Tuning a helical minibinder against a MerR-type domain

The target was an HTH merR-type domain-containing protein from Comamonadaceae: MYIGALAAESGASAKAIRLYESLGLLGRVQRLGKYRVYTEQHLVLVRMIKQAQAMGLRLAEVVPVLRGRTAEPDWDALLRQVGQRRTEIALEVTRLQALDAQLQAIQTEITACTGTQLPVPLAACA

The starting binder was an 87-residue miniprotein: SLSKEEKKKALEEFKEEKKVKQEELAALNAELAEAEKAKAEAEDDDDDDDEAEELAEAVADLEDRILFARAEMFSDFLNIIQKLNKQ

Here is the predicted structure of the unmutated complex.
Amino acid sequence: MYIGALAAESGASAKAIRLYESLGLLGRVQRLGKYRVYTEQHLVLVRMIKQAQAMGLRLAEVVPVLRGRTAEPDWDALLRQVGQRRTEIALEVTRLQALDAQLQAIQTEITACTGTQLPVPLAACA
Amino acid sequence: SLSKEEKKKALEEFKEEKKVKQEELAALNAELAEAEKAKAEAEDDDDDDDEAEELAEAVADLEDRILFARAEMFSDFLNIIQKLNKQ
Repeated sequence: MYIGALAAESGASAKAIRLYESLGLLGRVQRLGKYRVYTEQHLVLVRMIKQAQAMGLRLAEVVPVLRGRTAEPDWDALLRQVGQRRTEIALEVTRLQALDAQLQAIQTEITACTGTQLPVPLAACA
Repeated sequence: SLSKEEKKKALEEFKEEKKVKQEELAALNAELAEAEKAKAEAEDDDDDDDEAEELAEAVADLEDRILFARAEMFSDFLNIIQKLNKQ
């Protein structure tokens, strides 16, 4: 199948498929003239990569799992990478929660002082 | 969502399937090592260009089969993670 059919059947963009190929995640891709020809096995691979990304994994985390030549994927490396990323995400969640609380406080002060949609007692802003 | 008993069964099935696939992948890597050695020997012999070319194709085929086997192991891992985290 050509890249258009692979994209339609996998749900990945043509740009994403070319990126996966450039990272060596698809193995050999045959050509007919200047056009790449993909197999059903390539469709399975692209769907698996999409599934991994939908679960929150980055391509950088998938590459070493697939491109190794060891008896099994390097699960320890994957666990370390995922753990490091979870720590980064936890820090960002904390930062975003603090920002949200800040904006909520601003909304409360504005509403209390302006009387926008509901009457506010004049004494509340003094 | 899965019960605690269902999650335990799914994990045991995954572990058993993983062991079988580990053995298959080890066999493929052994075949690849043999093919790479044969290819290197054929490339040192100027009279065996057709043999070297056939062995290069065999090496490339084994490399693809290893990639697909590793992808299958990874896909099974993703599926078990989804089953365990679906609540």

The site on the target combined a largely hydrophobic helical surface, including Leu45, Met48, Met55, Leu66 and Trp75, with loops around Arg28 and from Gly68 to Pro73. The binder's second helix lay along the hydrophobic surface, while its first helix met the latter loop. All structures and outcomes here are unverified predictions from a structural model. Each candidate carried replacements in the binder and was compared with the parent sequence, the best design up to that point.

The first candidate was N29F. Asn29, in the first helix, hydrogen-bonded to the target's backbone at Arg69 and Thr70. The predicted interaction was undisturbed, and the parent sequence stayed. Phenylalanine rested against the same residues, so added packing may have offset the missing hydrogen bonds.

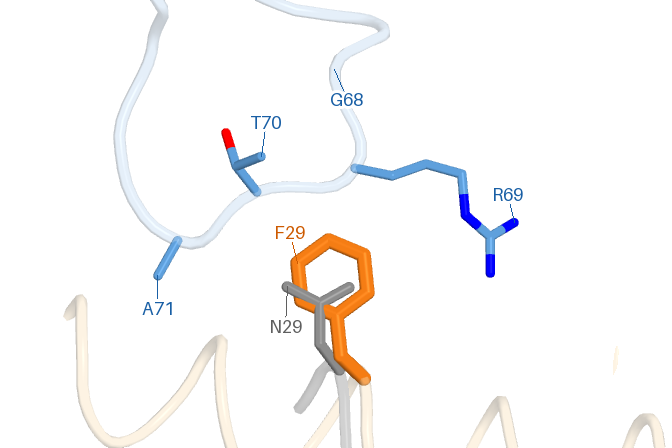
N29F beside target residues Gly68 to Ala71, with the old side chain gray, the new one orange and the target's residues blue. The close-ups each come from a single predicted structure, whose polar contacts are dashed; the discussion ignores those that don't recur across predictions.

Next came A60L+I66Y+F68A+F74Y, all in the second helix. Ala60 lay against the target's Arg28, Ile66 grazed its Gly68, and Phe68 covered its Gln41 and Leu45. Phe74 sat among target residues including Met48, Val62, Leu66 and Trp75. Swapping these in gave a far weaker predicted binder, which the model could not place reliably. Removing one ring and pushing a hydroxyl into a greasy pocket are both plausible causes, but neither was tested alone.

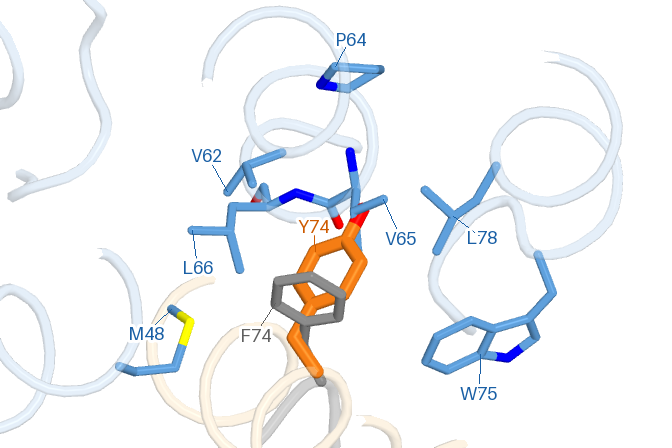
F74Y laid onto the earlier design's pose, with target residues including Met48, Val62, Leu66 and Trp75.

R70A shortened a second-helix arginine that hydrogen-bonded to the target's backbone at Val65, Leu66, Gly68 and Thr70. It weakened predicted binding. Alanine kept only a contact with the target's Pro73, and the binder's first helix lost its hold on target Arg69. A methyl group probably left too much of this niche empty.

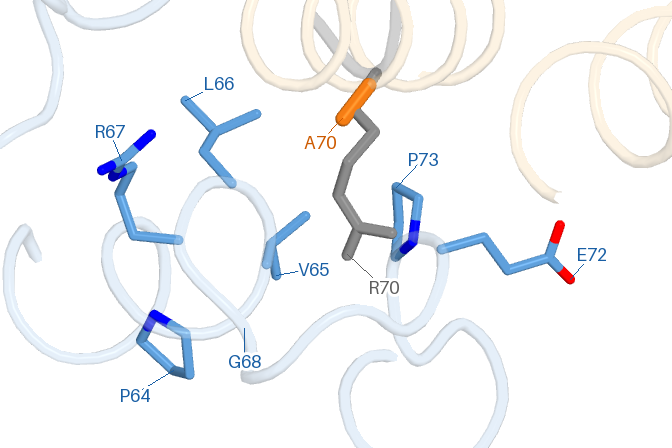
R70A with target residues Pro64 to Gly68, Glu72 and Pro73.

E36P replaced a first-helix glutamate that formed a salt bridge with the target's Arg69. With it, the modelled binder held the target less firmly. Proline made no lasting contact, and binder residues Asn29 and Leu32 also let go of Arg69. The cause could have been the missing charge or the proline itself, which lacks the backbone NH that a helix needs.

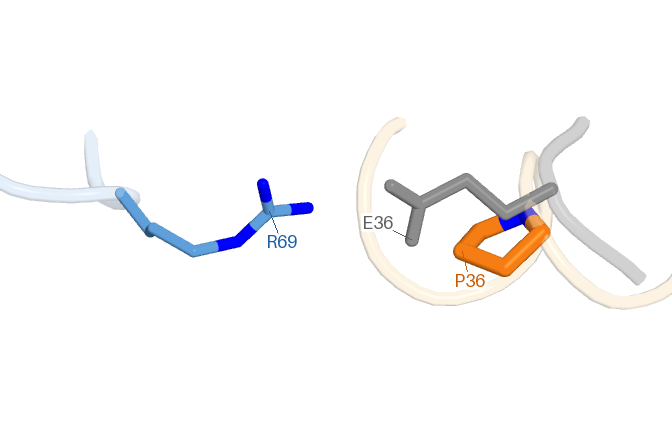
E36P with the target's Arg69.

In K18Q+A33D+D61K+R70E, the old Lys18 had paired with the target's Glu72 and leaned on its Trp75. Ala33 had no regular partner, Asp61 skimmed target Arg28, and Arg70 bonded to the target's backbone. The predicted interaction was severely undermined, and no dependable binding arrangement emerged. Glutamate at 70 would face carbonyl oxygens with no hydrogen to donate, and lysine at 61 could repel Arg28, though the blame cannot be assigned to either.

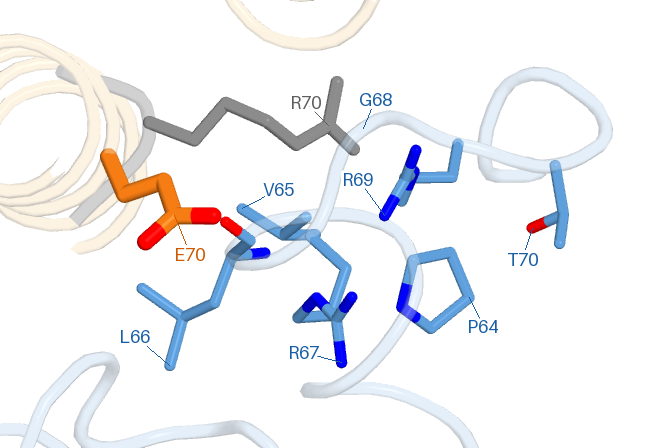
R70E with target residues Pro64 to Thr70.

R70Y put an aromatic ring in place of that same backbone-bonding arginine. The swap left a design predicted to bind much like the parent sequence, which was retained. Tyrosine lost the hydrogen bonds but packed against the target's Leu66, Gly68 and Pro73. Filling the niche apparently compensated in a way that alanine could not.

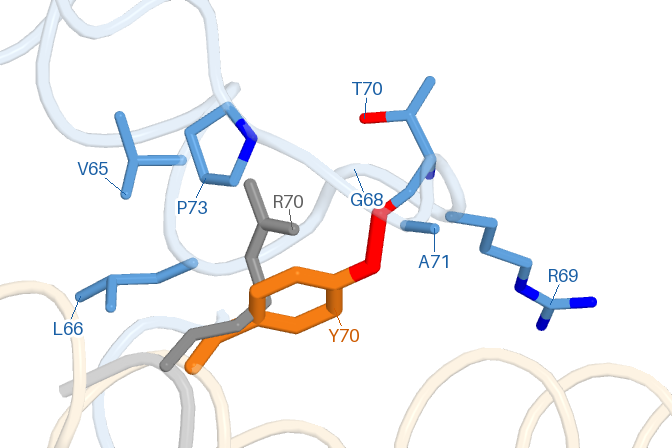
R70Y with target residues including Leu66, Gly68 and Pro73.

D61A removed a second-helix carboxylate that only brushed the target's Arg28. It left predicted binding essentially unchanged and was not kept. Alanine was just as marginal a neighbor, and the binder's Glu57 and Asp64 probably supplied enough negative charge already.

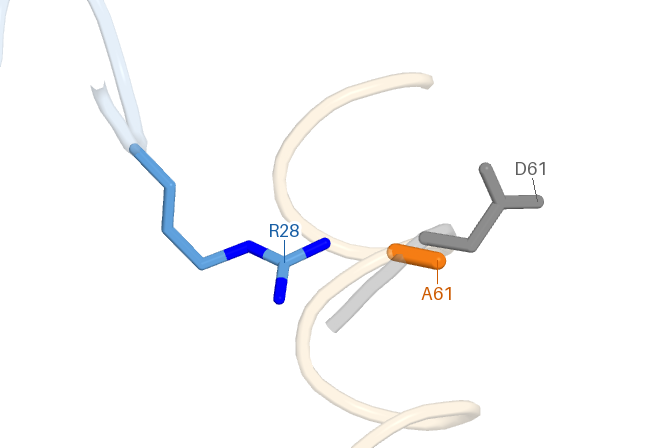
D61A with the target's Arg28.

K18G+D61N+M73F+L78V touched both helices. Lys18 had engaged the target's Glu72 and Trp75, and Asp61 lay at the fringe of its Arg28. Met73 rested on target Pro73 and Trp75, and Leu78 on target Gln51, Ala52 and Met55. With these replacements, the binder was predicted to hold the target far less firmly. Gly18 lost contact and Phe73 kept only Trp75, while Asn61 hydrogen-bonded to Arg28 and Val78 retained leucine's partners. The binder's Gln22 and Leu25 also gave up interactions with the target loop. Glycine may have loosened the first helix, but its effect was not isolated.

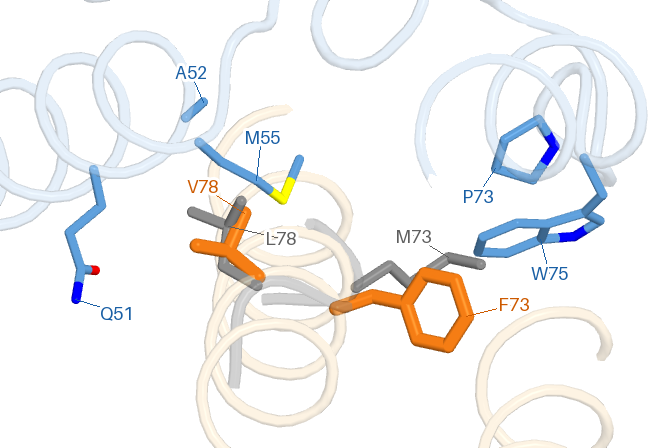
L78V and M73F, with the old binder laid onto the new pose, beside target Gln51, Ala52, Met55, Pro73 and Trp75.

E36I returned to the glutamate paired with the target's Arg69. The modelled interaction was undisturbed, so the parent sequence remained. Isoleucine made no lasting contact either, suggesting that the salt bridge was dispensable and that proline's penalty had come from distorting the helix.

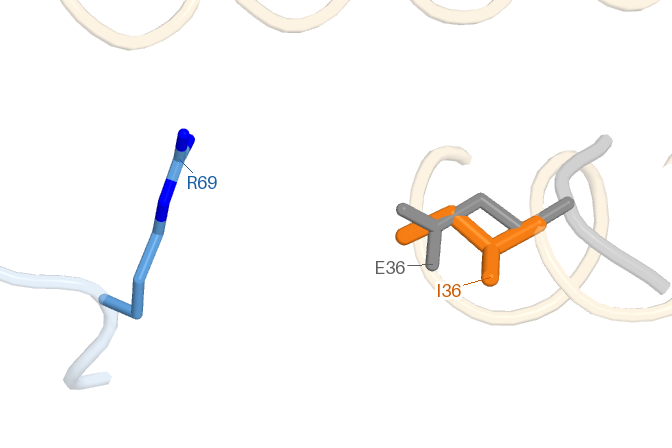
E36I with the target's Arg69.

R70K kept the positive charge of the arginine bonded to the target's backbone from Val65 to Thr70. This swap gave a stronger predicted binder, which became the parent sequence. Lysine hydrogen-bonded to the target's backbone at Gly68 and Thr70 and packed against its Leu66, Glu72 and Pro73. The binder's first helix released target Arg69, and its Asn29 bonded to target Ala71. The slimmer side chain may have let the loop settle more comfortably, even with fewer hydrogen bonds.

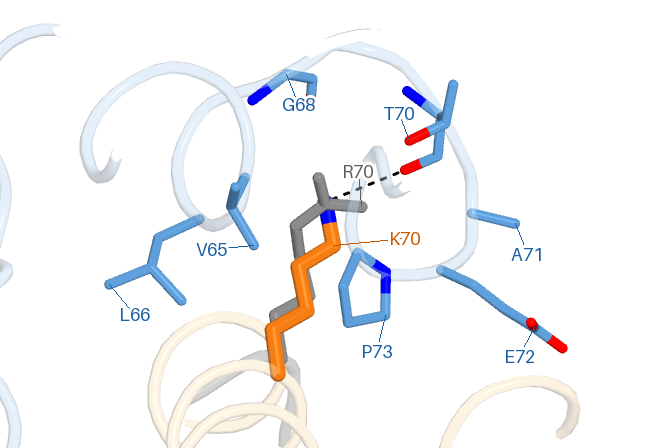
R70K with target residues including Leu66, Gly68, Thr70, Glu72 and Pro73.

K18R+R65Q+A71M+F77M followed. In the new parent sequence, neither Lys18 nor Arg65 had a steady partner. Ala71, in the second helix, scarcely reached the target's Leu45, Met48 and Leu66, while Phe77 lay on its Trp75. The combination strengthened predicted binding, and all four replacements were carried forward. Met71 packed against the target's Leu45, Met48, Ile49 and Leu66. Met77 stayed on Trp75, Arg18 grazed Glu72 and Trp75, and Gln65 stayed clear. Filling the hydrophobic hollow beside position 71 is an attractive explanation, although this candidate could not separate the contributions.

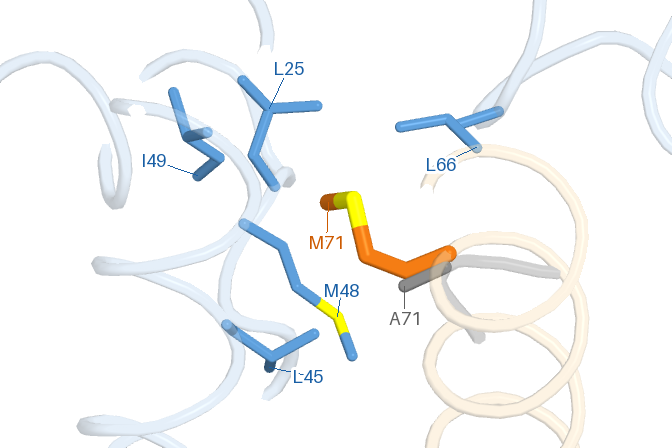
A71M with target residues Leu25, Leu45, Met48, Ile49 and Leu66.

M71I altered only the methionine in that hollow. With it, the modelled binder held the target less firmly. Isoleucine kept the target's Leu45 and Leu66 but lost Met48 and Ile49. Being shorter and branched near the backbone, it probably could not reach as deep, which suggests that shape mattered here as well as hydrophobicity.

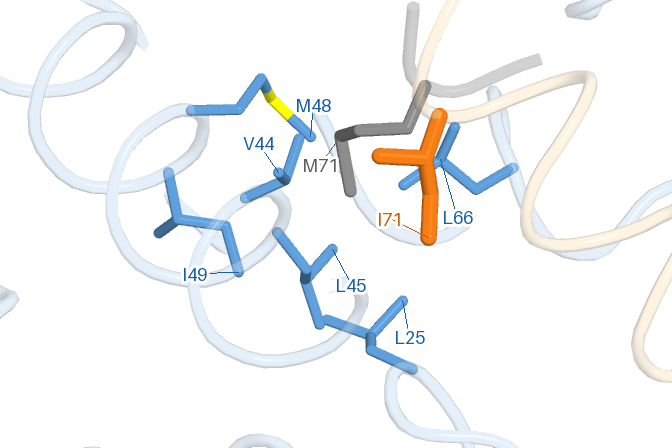
M71I with target residues including Leu45, Met48, Ile49 and Leu66.

N29F was then tried on the current parent sequence, where Asn29 bonded to the backbone of the target's Ala71. The predicted interaction was again undisturbed, and asparagine stayed. The ring lay on target Arg69 and Thr70 as before, so this position seemed to accept either packing or hydrogen bonding.

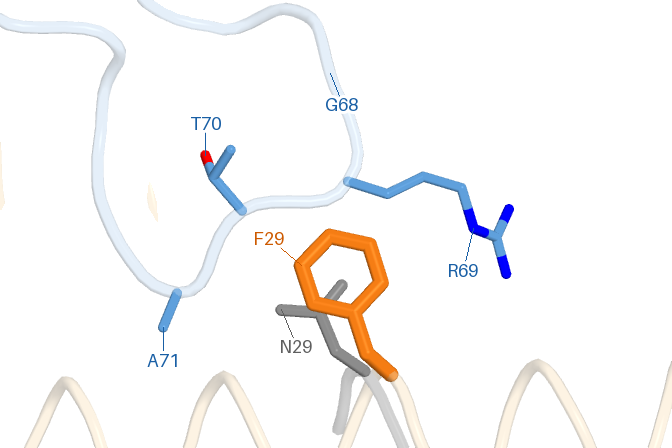
N29F with target residues Gly68 to Ala71.

In R18K+Q22N+L67A+M71Y, the old Arg18 had skimmed the target's Glu72 and Trp75, and Gln22 had hydrogen-bonded to its Glu72. Leu67 covered target Leu25 and Leu26, and Met71 filled the hollow. Swapping these in produced a far weaker predicted binder in a shifted position. Ala67 lost contact, while Tyr71 missed the target's Ile49 and bonded to the backbone of its Leu25. Lys18 paired with target Asp76, and Asn22 bonded to target Trp75. Lost packing at 67 and a rigid ring at 71 may together have displaced the helix, at a cost the new polar contacts did not repay.

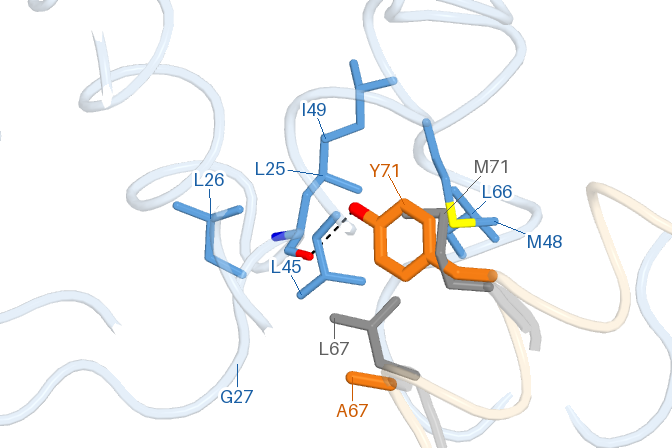
M71Y and L67A with target residues including Leu25, Leu26, Leu45, Met48 and Leu66.

A60F enlarged the second-helix alanine lying against the target's Arg28. It left predicted binding about the same and was not adopted. The ring packed on Arg28 while the binder's Asp64 stopped doing so, perhaps simply trading one contact for another.

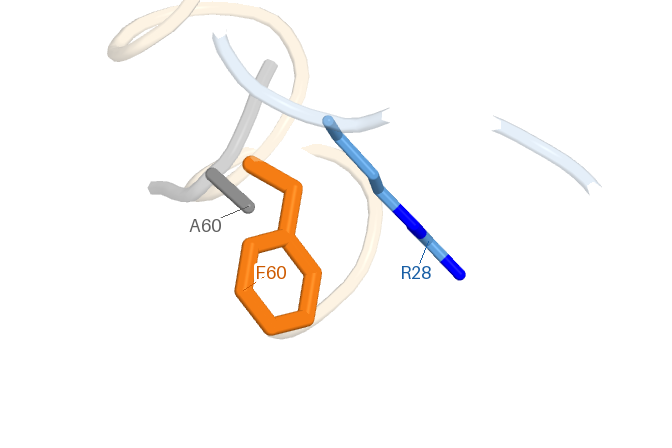
A60F with the target's Arg28.

A60G instead removed the methyl group that touched the target's Arg28. With it, the modelled binder held the target about as firmly, and alanine was retained. Glycine hardly reached Arg28. Since both larger and smaller residues were tolerated, this contact probably contributed little.

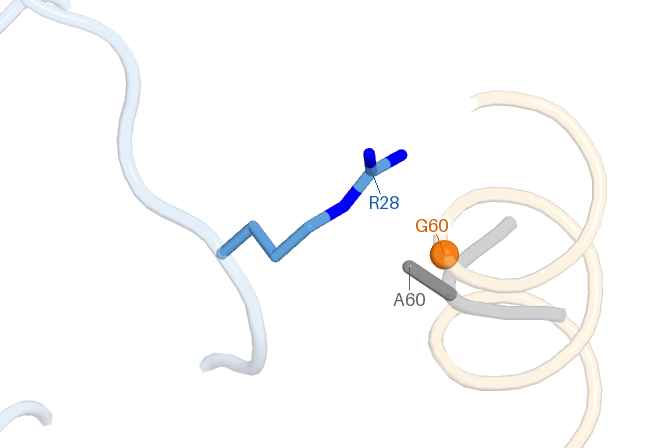
A60G with the target's Arg28.

Q22S shortened the first-helix glutamine that packed against and hydrogen-bonded to the target's Glu72. The predicted interaction was undisturbed, and the parent sequence stood. Serine lost the packing but kept the hydrogen bond, so a small donor appeared sufficient.

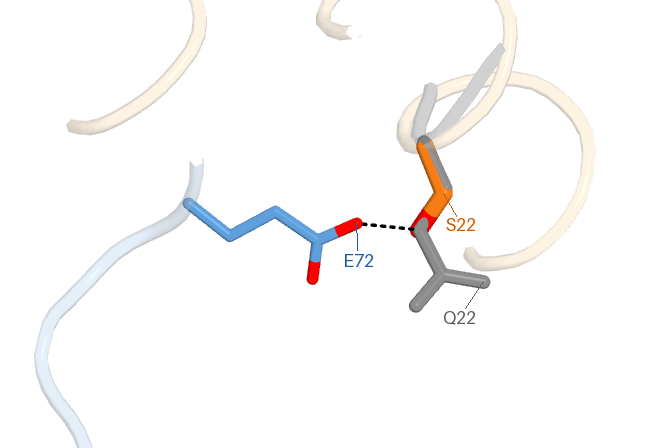
Q22S with the target's Glu72.

The best design overall carried K18R+R65Q+R70K+A71M+F77M, and it was predicted to bind better than the start, with a confidently modelled interface: SLSKEEKKKALEEFKEERKVKQEELAALNAELAEAEKAKAEAEDDDDDDDEAEELAEAVADLEDQILFAKMEMFSDMLNIIQKLNKQ

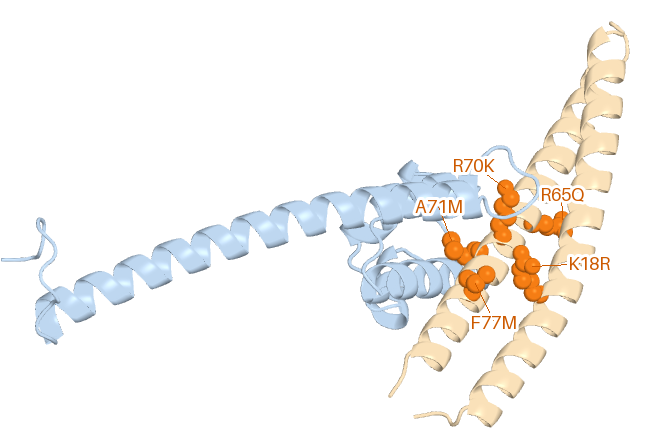
The final complex, with the target pale blue, the binder pale orange and side chains that differ from the start shown as orange spheres.

For this target, the predictions favor a helix with a well-fitted hydrophobic face. Binder position 71 preferred long, flexible methionine to isoleucine for the hollow formed by the target's Leu45, Met48, Ile49 and Leu66. Phe74 occupied the neighboring pocket, with Leu67, Phe68, Met73, Met77 and Leu78 extending the binder's face, although none of these was tested alone. At position 70, lysine did best, offering both packing and hydrogen bonds to the target's loop backbone, while arginine and tyrosine were workable.

Around that core, the favored design placed acidic side chains near the target's Arg28 and a hydrogen-bond donor at position 22 facing its Glu72. Binder positions 29, 36, 60 and 61 allowed some latitude. The predictions argue against alanine at 70, isoleucine at 71 and proline at 36. More tentatively, because these came only in combinations, they also discourage glutamate at 70, tyrosine at 71 or 74, glycine at 18, and trimming 67 or 68 to alanine.